Design review of a minibinder against a Hydrogenothermaceae octanoyltransferase

The starting design is a helical minibinder of 63 residues. Its first two helices and their connecting loop sit against the N-terminal segment and C-terminal helix of the target, an octanoyltransferase from Hydrogenothermaceae. All structures here are computed, so every effect on binding is a prediction rather than a measurement.

Target sequence: MSFKIIDLGILDYLEGYKEMRNIHSKAVESGENYLILCQHYDVYTVGENEKEENFPVPVVKTDRGGSITFHGIGQPIFYFVFRVNSPKIFYRKVVKSFDEVFKSLSDKIYHDFKNPGFYIEKRKLASLGFRYSKGYSLHGVAVNHSVNLEKFNLIKPCNLDGYTATSLIAEGINIDIDNLKNEVIKKLYKNFS

Starting binder: MITEEQFKELLKLLHHMKGNGLSDDDAREVLKDKAMKKFGFSSEEADEIVEKLQKEYDIEKSR

Computed backbone of the complex, before any changes:
């Protein structure tokens, strides 16, 4: 399986979302697969089903499920616009690809199926989630490389007692962000084709 | 012995990886893994196949 890589750099969240949707429309028409790389300027987003109205920070309402989360510089994002015949198989291949990269960096990093994400103990290192529309995936994986944890932890990303956000740098894992992207890309090529 | 169909498949993958900006070393690593896991070649056979793939890619790119 081949996929085209589009690196959008650092951009506003809503601009990134619109571009991901544009690429999704093109993918549905052409049959191509796309991996979109980006980072977002600081933003707190909240899912459609969140009932809390008073947050300690300004928030952008979204149509995704879930509660509040944070994106910022130092958090590389991998949006997947891939043709998906089986969501279960697709999800496993994504998890396997990131798990192999993370395990090469530290054997303490694990994936949790109940609370989707990658963790060290109760500290969340990466978030993953997908939508499926017209036979293609949307959204993807956000990895906390060097993101501002003081800003992130103004919110409770897991909504679970004792859980916080962390980053690779905060855990003493000093991989360069471009090298992290390259390792992920290699594992995606190995596991998807 | 790699078939023409297998070789073309790996060459197509090489073009995609290089078009996405992967380094020669990263592309070689992926191609070797594919030759071994998907087609069952030995490590030594896969190294030879990857070398042939790189040579063919270089010829096609020079046009």
């Amino acid at each position: 399986m081949s996929f085209k890589i589009i690196d959008l750099g650092i951009l506003d969240y809503l601009e990134g979302y619109k571009e991901m949707r544009n690429i999704h429309s093109k993918a549905v028409e052409s049959g191509e697969n796309y991996l979109i790389l980006c980072q977002h300027y600081d933003v707190y987003t909240v899912g459609e089903n969140e009932k809390e109205e008073n947050f300690p920070v300004p928030v952008v309402k979204t149509d995704r499920g879930g509660s509040i989360t944070f994106h910022g510089i130092g958090q590389p994002i991998f949006y997947f616009v891939f043709r998906v015949n089986s969501p279960k198989i697709f999800y496993r291949k994504v998890v396997k690809s990131f798990d192999e990269v993370f395990k090469s960096l530290s054997d303490k990093i694990y994936h949790d199926f109940k609370n989707p994400g990658f963790y060290i103990e109760k500290r969340k290192l990466a978030s993953l989630g997908f939508r499926y529309s017209k036979g293609y995936s949307l959204h993807g994986v956000a990895v906390n490389h060097s993101v501002n944890l003081e800003k992130f932890n103004l919110i409770k990303p897991c909504n679970l007692d004792g859980y916080t956000a962390t980053s690779l740098i905060a855990e003493g894992i000093n991989i360069d962000i471009d090298n992290l992207k390259n390792e992920v890309i290699k594992k995606l090529y190995k596991n998807f084709s | 012995m790699i078939t023409e169909e297998q070789f073309k498949e790996l060459l197509k993958l090489l073009h995609h990886m290089k078009g996405n900006g992967l380094s020669d070393d990263d592309a070689r690593e992926v191609l070797k893994d594919k030759a071994m896991k998907k087609f069952g070649f030995s490590s030594e056979e896969a190294d030879e196949i990857v070398e042939k793939l790189q040579k063919e890619y270089d010829i096609e790119k020079s046009r």

Binder residues L13, M17, L22 and V30 gather around target Y189. On binder helix 1, H16 rests against target S2, and N20 hydrogen bonds to target Y189 and the backbone of F3 and I5. On helix 2, the acidic D26, E29 and D33 face target K186 and K190. Each variant alters the baseline, meaning the best binder so far.

The first variant combines E29Q and V30E. Binder E29 forms salt bridges with target K186 and K190, while V30 lies against those lysines and Y189. If the binder takes on both changes, its engagement will likely be impaired. No reliable placement emerges, possibly because the pair neutralizes a well-placed charge and introduces another into a nonpolar contact.

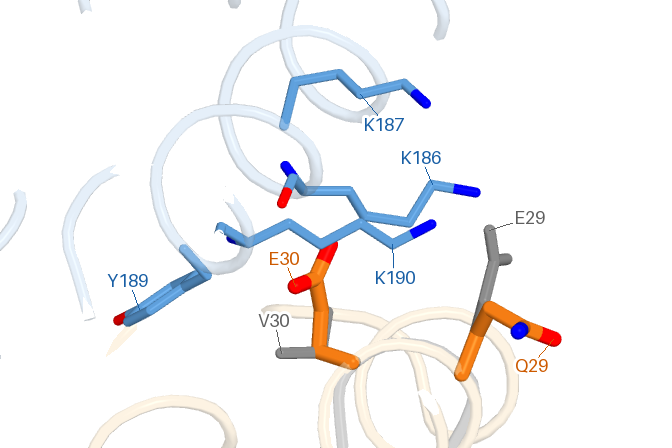
V30E and E29Q overlaid on the earlier pose near target K186, K187, Y189 and K190, with old side chains gray, new ones orange and target residues blue. The close-ups each come from a single predicted structure, whose polar contacts are dashed; some don't hold up in repeat predictions, and the text doesn't count them.

H16L and D33W replace residues that touch target S2 and K190, respectively. The pair is predicted to reduce affinity and leaves the complex poorly defined. Hydrophobic side chains may be a poor match for these polar partners.

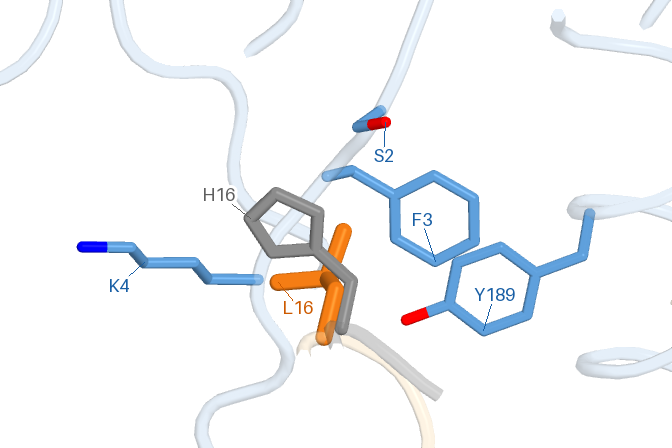
H16L beside target S2, F3, K4 and Y189.

H16E and D26E alter the contact with target S2 and a salt bridge to target K186. Predicted affinity is lower than the baseline's, and the new contacts are uncertain. Since D26E preserves charge, the trouble may be glutamate's reach at either position.

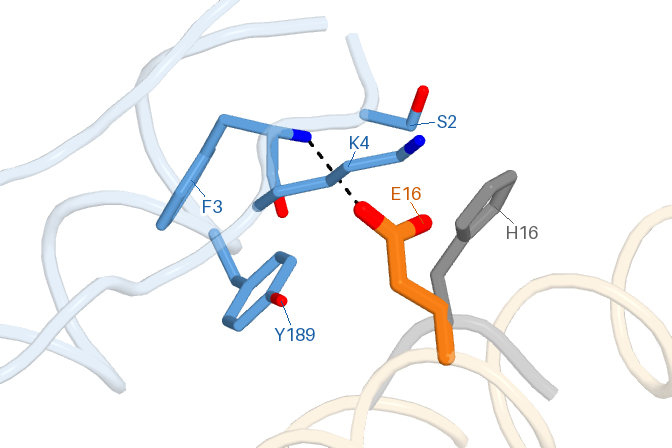
H16E beside target S2, F3, K4 and Y189.

Next come L22Y and K34Y. Binder L22 nestles against target I185 and Y189, while K34 bonds to the target's Y189 backbone and touches S193. The changes render the binder less potent in the prediction, with no settled orientation. The aromatic rings may be too bulky here.

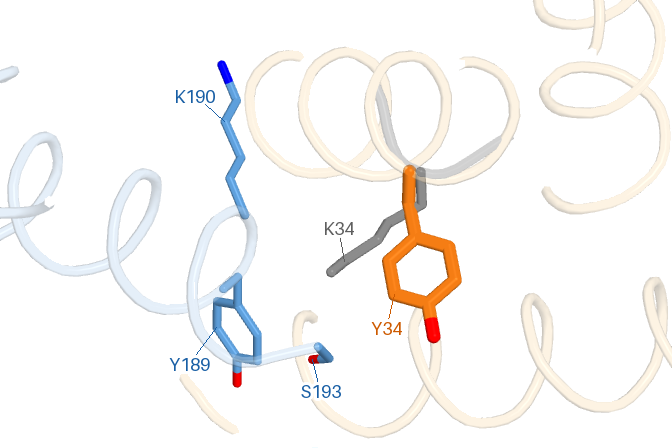
K34Y overlaid on the earlier pose near target Y189, K190 and S193.

D26N changes an aspartate paired with target K186, and E60D a helix 3 residue with no lasting target contact. With both in place, the binder is expected to hold more loosely. Its position is unclear, but losing the charge opposite the lysine is a plausible cause.

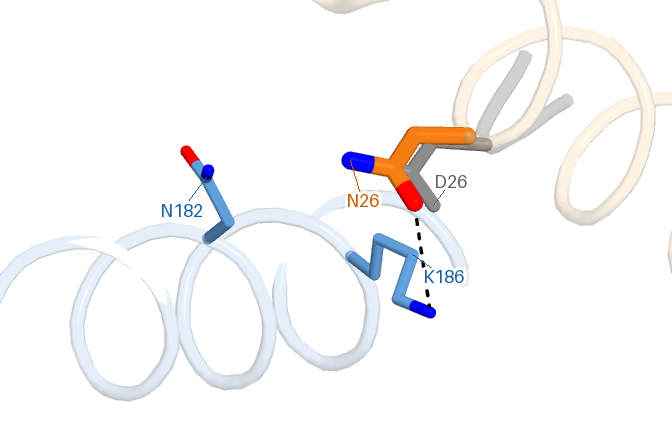
D26N beside target N182 and K186.

N20A replaces the asparagine bonded to target F3, I5 and Y189, while E44D lies outside the interface. This binder is computed to bind more weakly than the baseline and has no dependable pose. An alanine side chain cannot make those hydrogen bonds, which probably contributes.

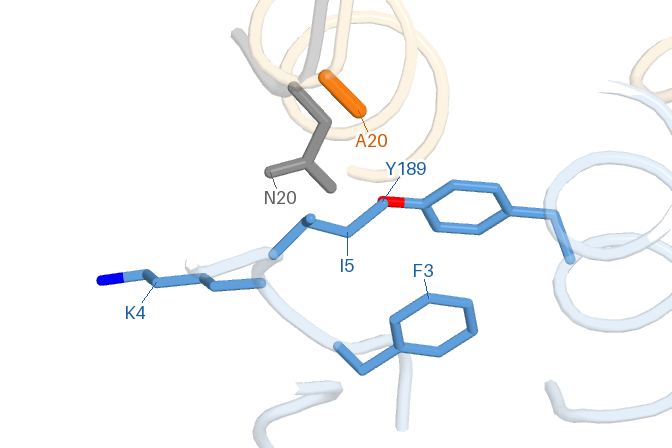
N20A beside target F3, K4, I5 and Y189.

D26E and D33S alter the aspartates facing target K186 and K190. With these changes, engagement is predicted to suffer, so the starting design remains the baseline. The geometry is unresolved, though lengthening one acid and removing another could spoil the match to the lysines.

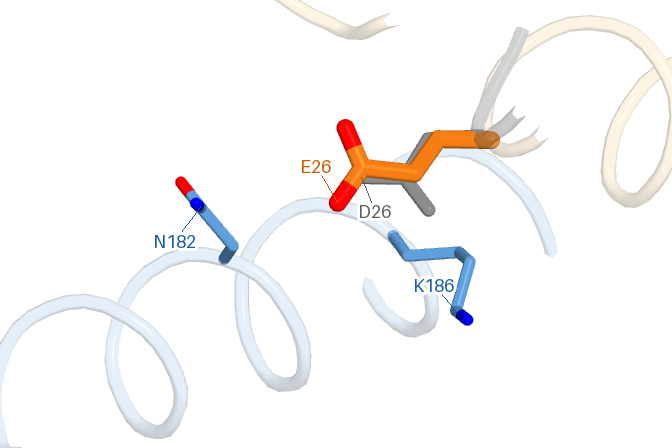
D26E beside target N182 and K186.

E9F changes a residue with no persistent target contact, and H16D the one resting on target S2. In the modeled complex, this variant greatly enhances affinity, and it becomes the baseline. Binder D16 still touches target S2 and now hydrogen bonds to Y189 and the F3 backbone. Binder F9 only grazes target S193, and binder K34 shifts its backbone bond from target Y189 to K190. The short carboxylate seems well placed to accept hydrogen bonds, although this variant cannot separate the two changes.

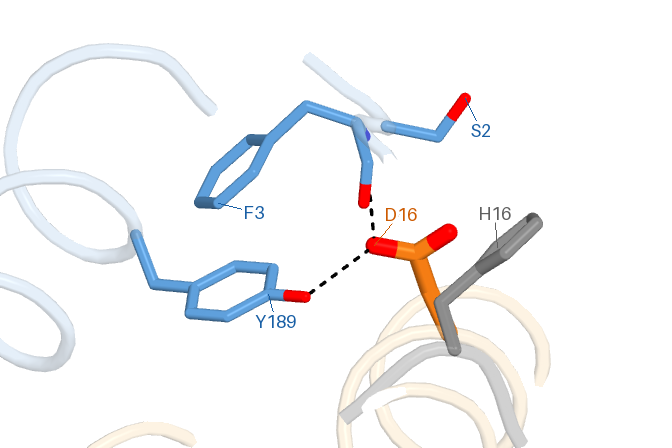
H16D beside target S2, F3 and Y189.

D26S replaces a salt-bridge partner of target K186, and S43E a helix 3 residue off the interface. Computed affinity is lower than the baseline's. Binder S26 still touches the lysine but cannot pair with its charge, and binder E43 finds no stable partner. The missing salt bridge is the likeliest explanation.

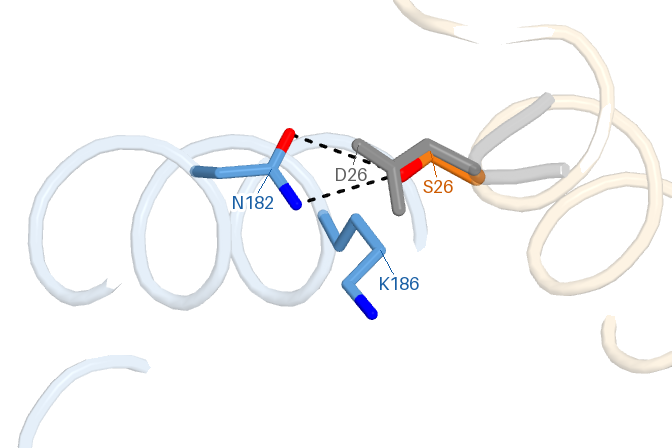
D26S beside target N182 and K186.

M17R and K34R replace the methionine against target Y189 and the lysine that reaches target S193 and the K190 backbone. Together they are predicted to make the binder far less potent. No clear binding mode appears, perhaps because arginine at 17 brings charge into the nonpolar cluster around the tyrosine.

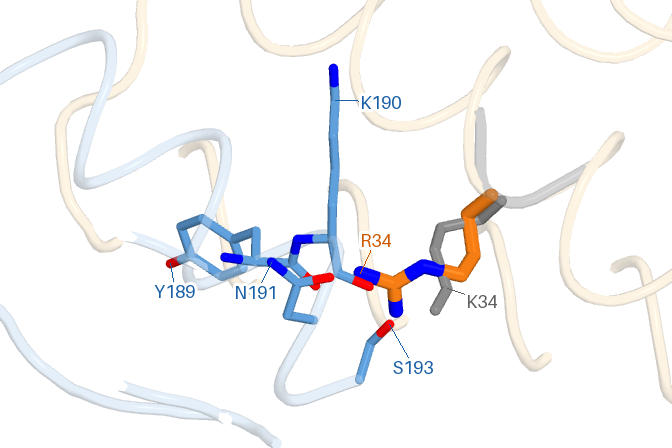
K34R overlaid on the earlier pose near target Y189, K190, N191 and S193.

F9S removes the ring that brushes target S193, and L13T shortens a side chain lying against target Y189. Once both are made, the binder is expected to bind more tightly, and they join D16 in the baseline. Binder S9 has no regular contact, while T13 still meets the tyrosine. Elsewhere, binder D16 gains a hydrogen bond to target S2, and binder D26 gains one to target N182. Binder K34 leaves target K190 and S193 for the backbone of Y189 and F192. Smaller side chains may let the helices seat better. That the phenylalanine is dispensable also suggests H16D drove the earlier gain.

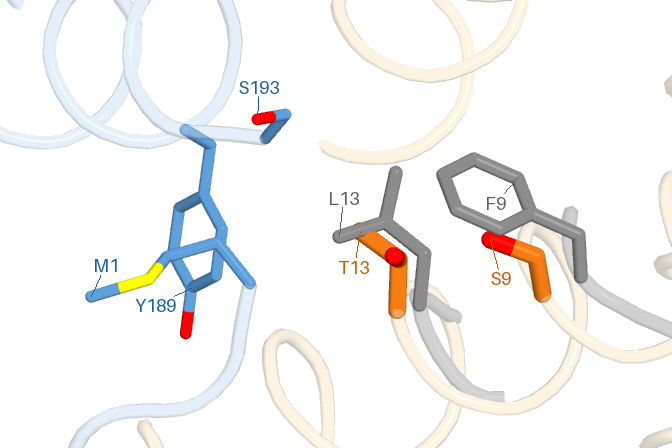
L13T and F9S beside target M1, Y189 and S193.

D16Y replaces the aspartate bonded to target S2, F3 and Y189, and D33F the one against target K190. If the binder takes on these rings, its engagement will likely be severely impaired. Its placement is uncertain, but tyrosine probably cannot reproduce aspartate's compact hydrogen-bond network.

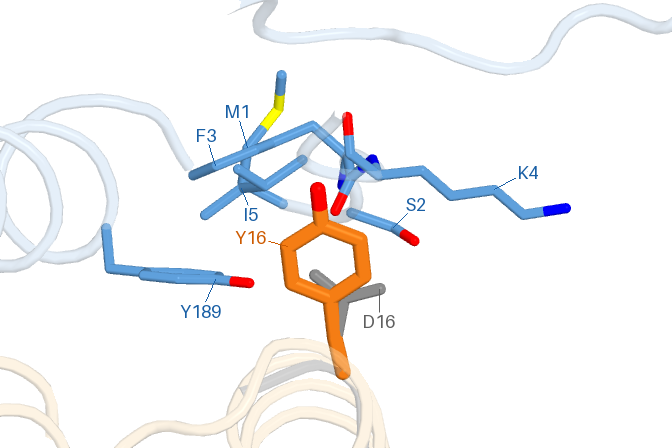
D16Y overlaid on the earlier pose near target S2, F3 and Y189.

D26L and K34Y alter the links to target N182 and K186 and to the target backbone at Y189 and F192. The variant is predicted to reduce affinity sharply and yields no trustworthy pose. It plausibly loses polar anchors at separate points along binder helix 2.

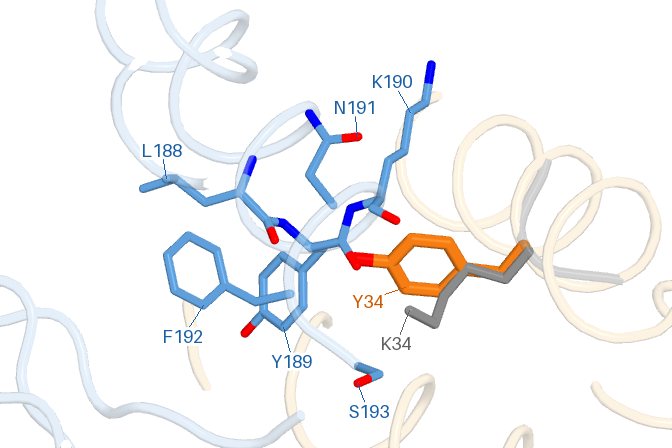
K34Y overlaid on the earlier pose near target Y189, K190, F192 and S193.

M17D and V30S both change neighbors of target Y189, with the valine also touching target K186 and K190. Modeled affinity is far below the baseline's. The contacts cannot be read reliably, but small polar residues would likely strip away the ring's nonpolar cover.

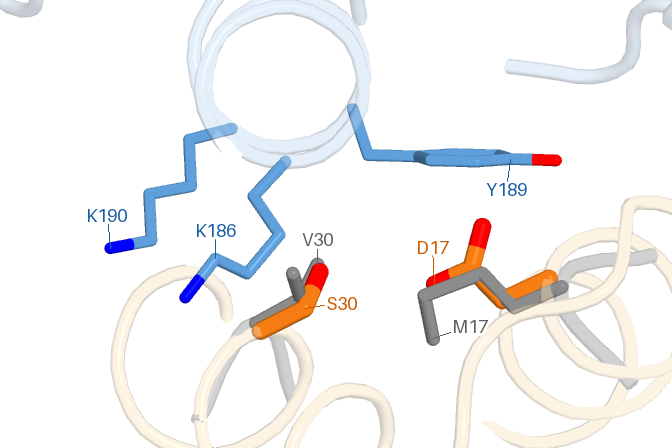
V30S and M17D overlaid on the earlier pose near target K186, Y189 and K190.

M17L and V30I exchange the same neighbors of target Y189 for other hydrophobic residues. They render the binder much less potent in the prediction, without a well-defined complex. Hydrophobicity alone seems insufficient, and shape probably matters at one or both positions.

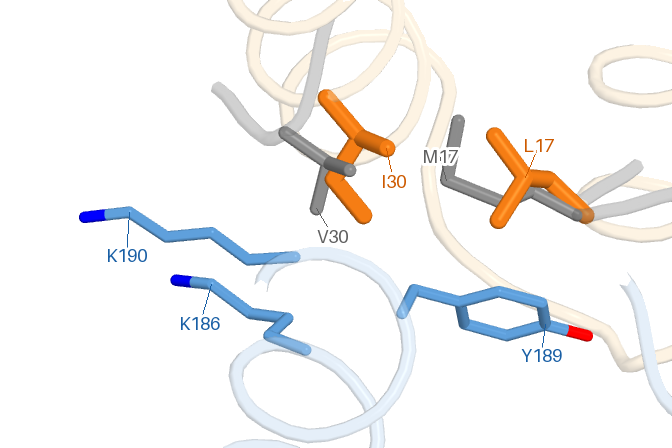
V30I and M17L beside target K186, Y189 and K190.

N20L replaces the amide bonded to target F3, I5 and Y189, and L22Q the leucine against target I185 and Y189. With both changes, the binder is expected to hold far more loosely. It moves to another site, where binder L20 meets target K88, Y91 and F113, and binder Q22 meets target Y132. Reversing the polar and nonpolar roles apparently undoes the original fit.

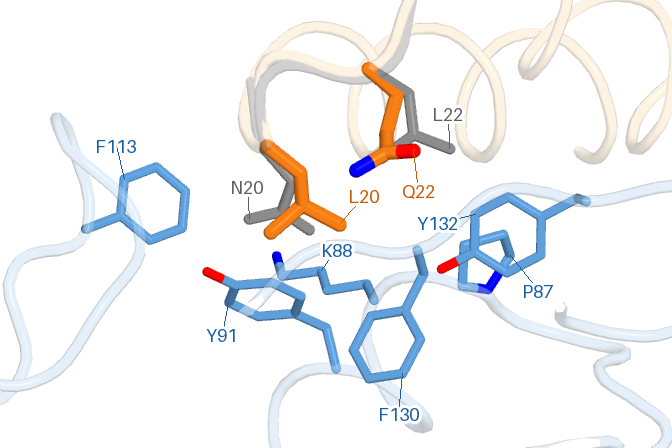
N20L and L22Q near target K88, Y91, F113 and Y132, with the old binder overlaid on the new pose.

D16P and D26T replace the aspartates bonded to target S2, F3 and Y189 and to target N182 and K186. This binder is computed to bind much more weakly than the baseline, with no convincing placement. Losing the carboxylates probably breaks both networks, and proline may also distort helix 1.

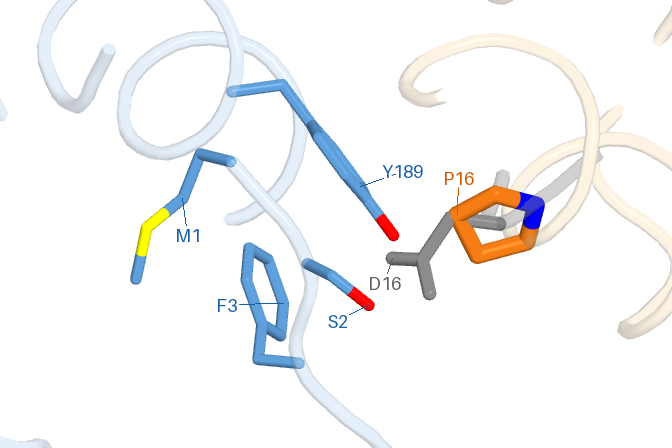
D16P overlaid on the earlier pose near target M1, S2, F3 and Y189.

M17V and K34Q change the methionine on target Y189 and the lysine bonded to the target's Y189 and F192 backbone. With this pair, engagement is predicted to be greatly impaired. The pose is undetermined, but the shorter side chains may fail to reach their partners.

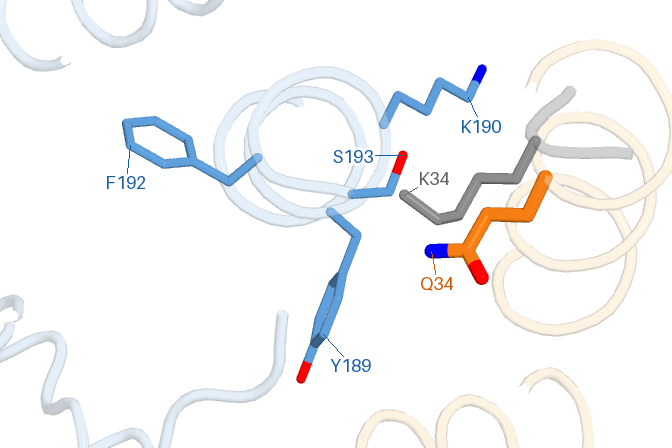
K34Q beside target Y189, K190, F192 and S193.

The best design carries E9S, L13T and H16D. It is predicted to bind far better than the start, with a confidently modeled interface in which binder K38 also touches target S193.

Final binder: MITEEQFKSLLKTLHDMKGNGLSDDDAREVLKDKAMKKFGFSSEEADEIVEKLQKEYDIEKSR

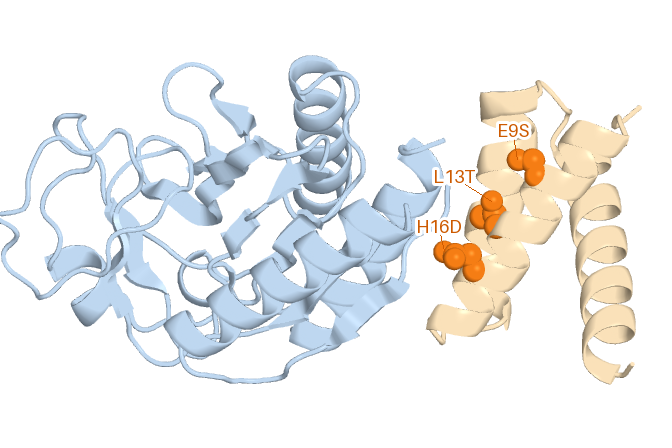
The final complex, with the target pale blue, the binder pale orange and side chains that differ from the start as orange spheres.

The predictions favor a binder that surrounds target Y189 and hydrogen bonds to the neighboring N-terminal backbone. Binder D16 and N20 supply the short polar groups, while M17, L22 and V30 supply closely fitted nonpolar surface. Threonine at 13 and serine at 9 suit this arrangement together. Along helix 2, the favored pattern is D26, E29 and D33 facing target K186 and K190, with binder K34 reaching the backbone near the target's C terminus.

Because the changes come in pairs, these single-position preferences remain inferences. With that caution, the predictions argue against bulky rings at binder positions 16, 22, 33 and 34, charge or altered branching at 17 and 30, nonpolar residues at 20, and lengthening or neutralizing the aspartate at 26.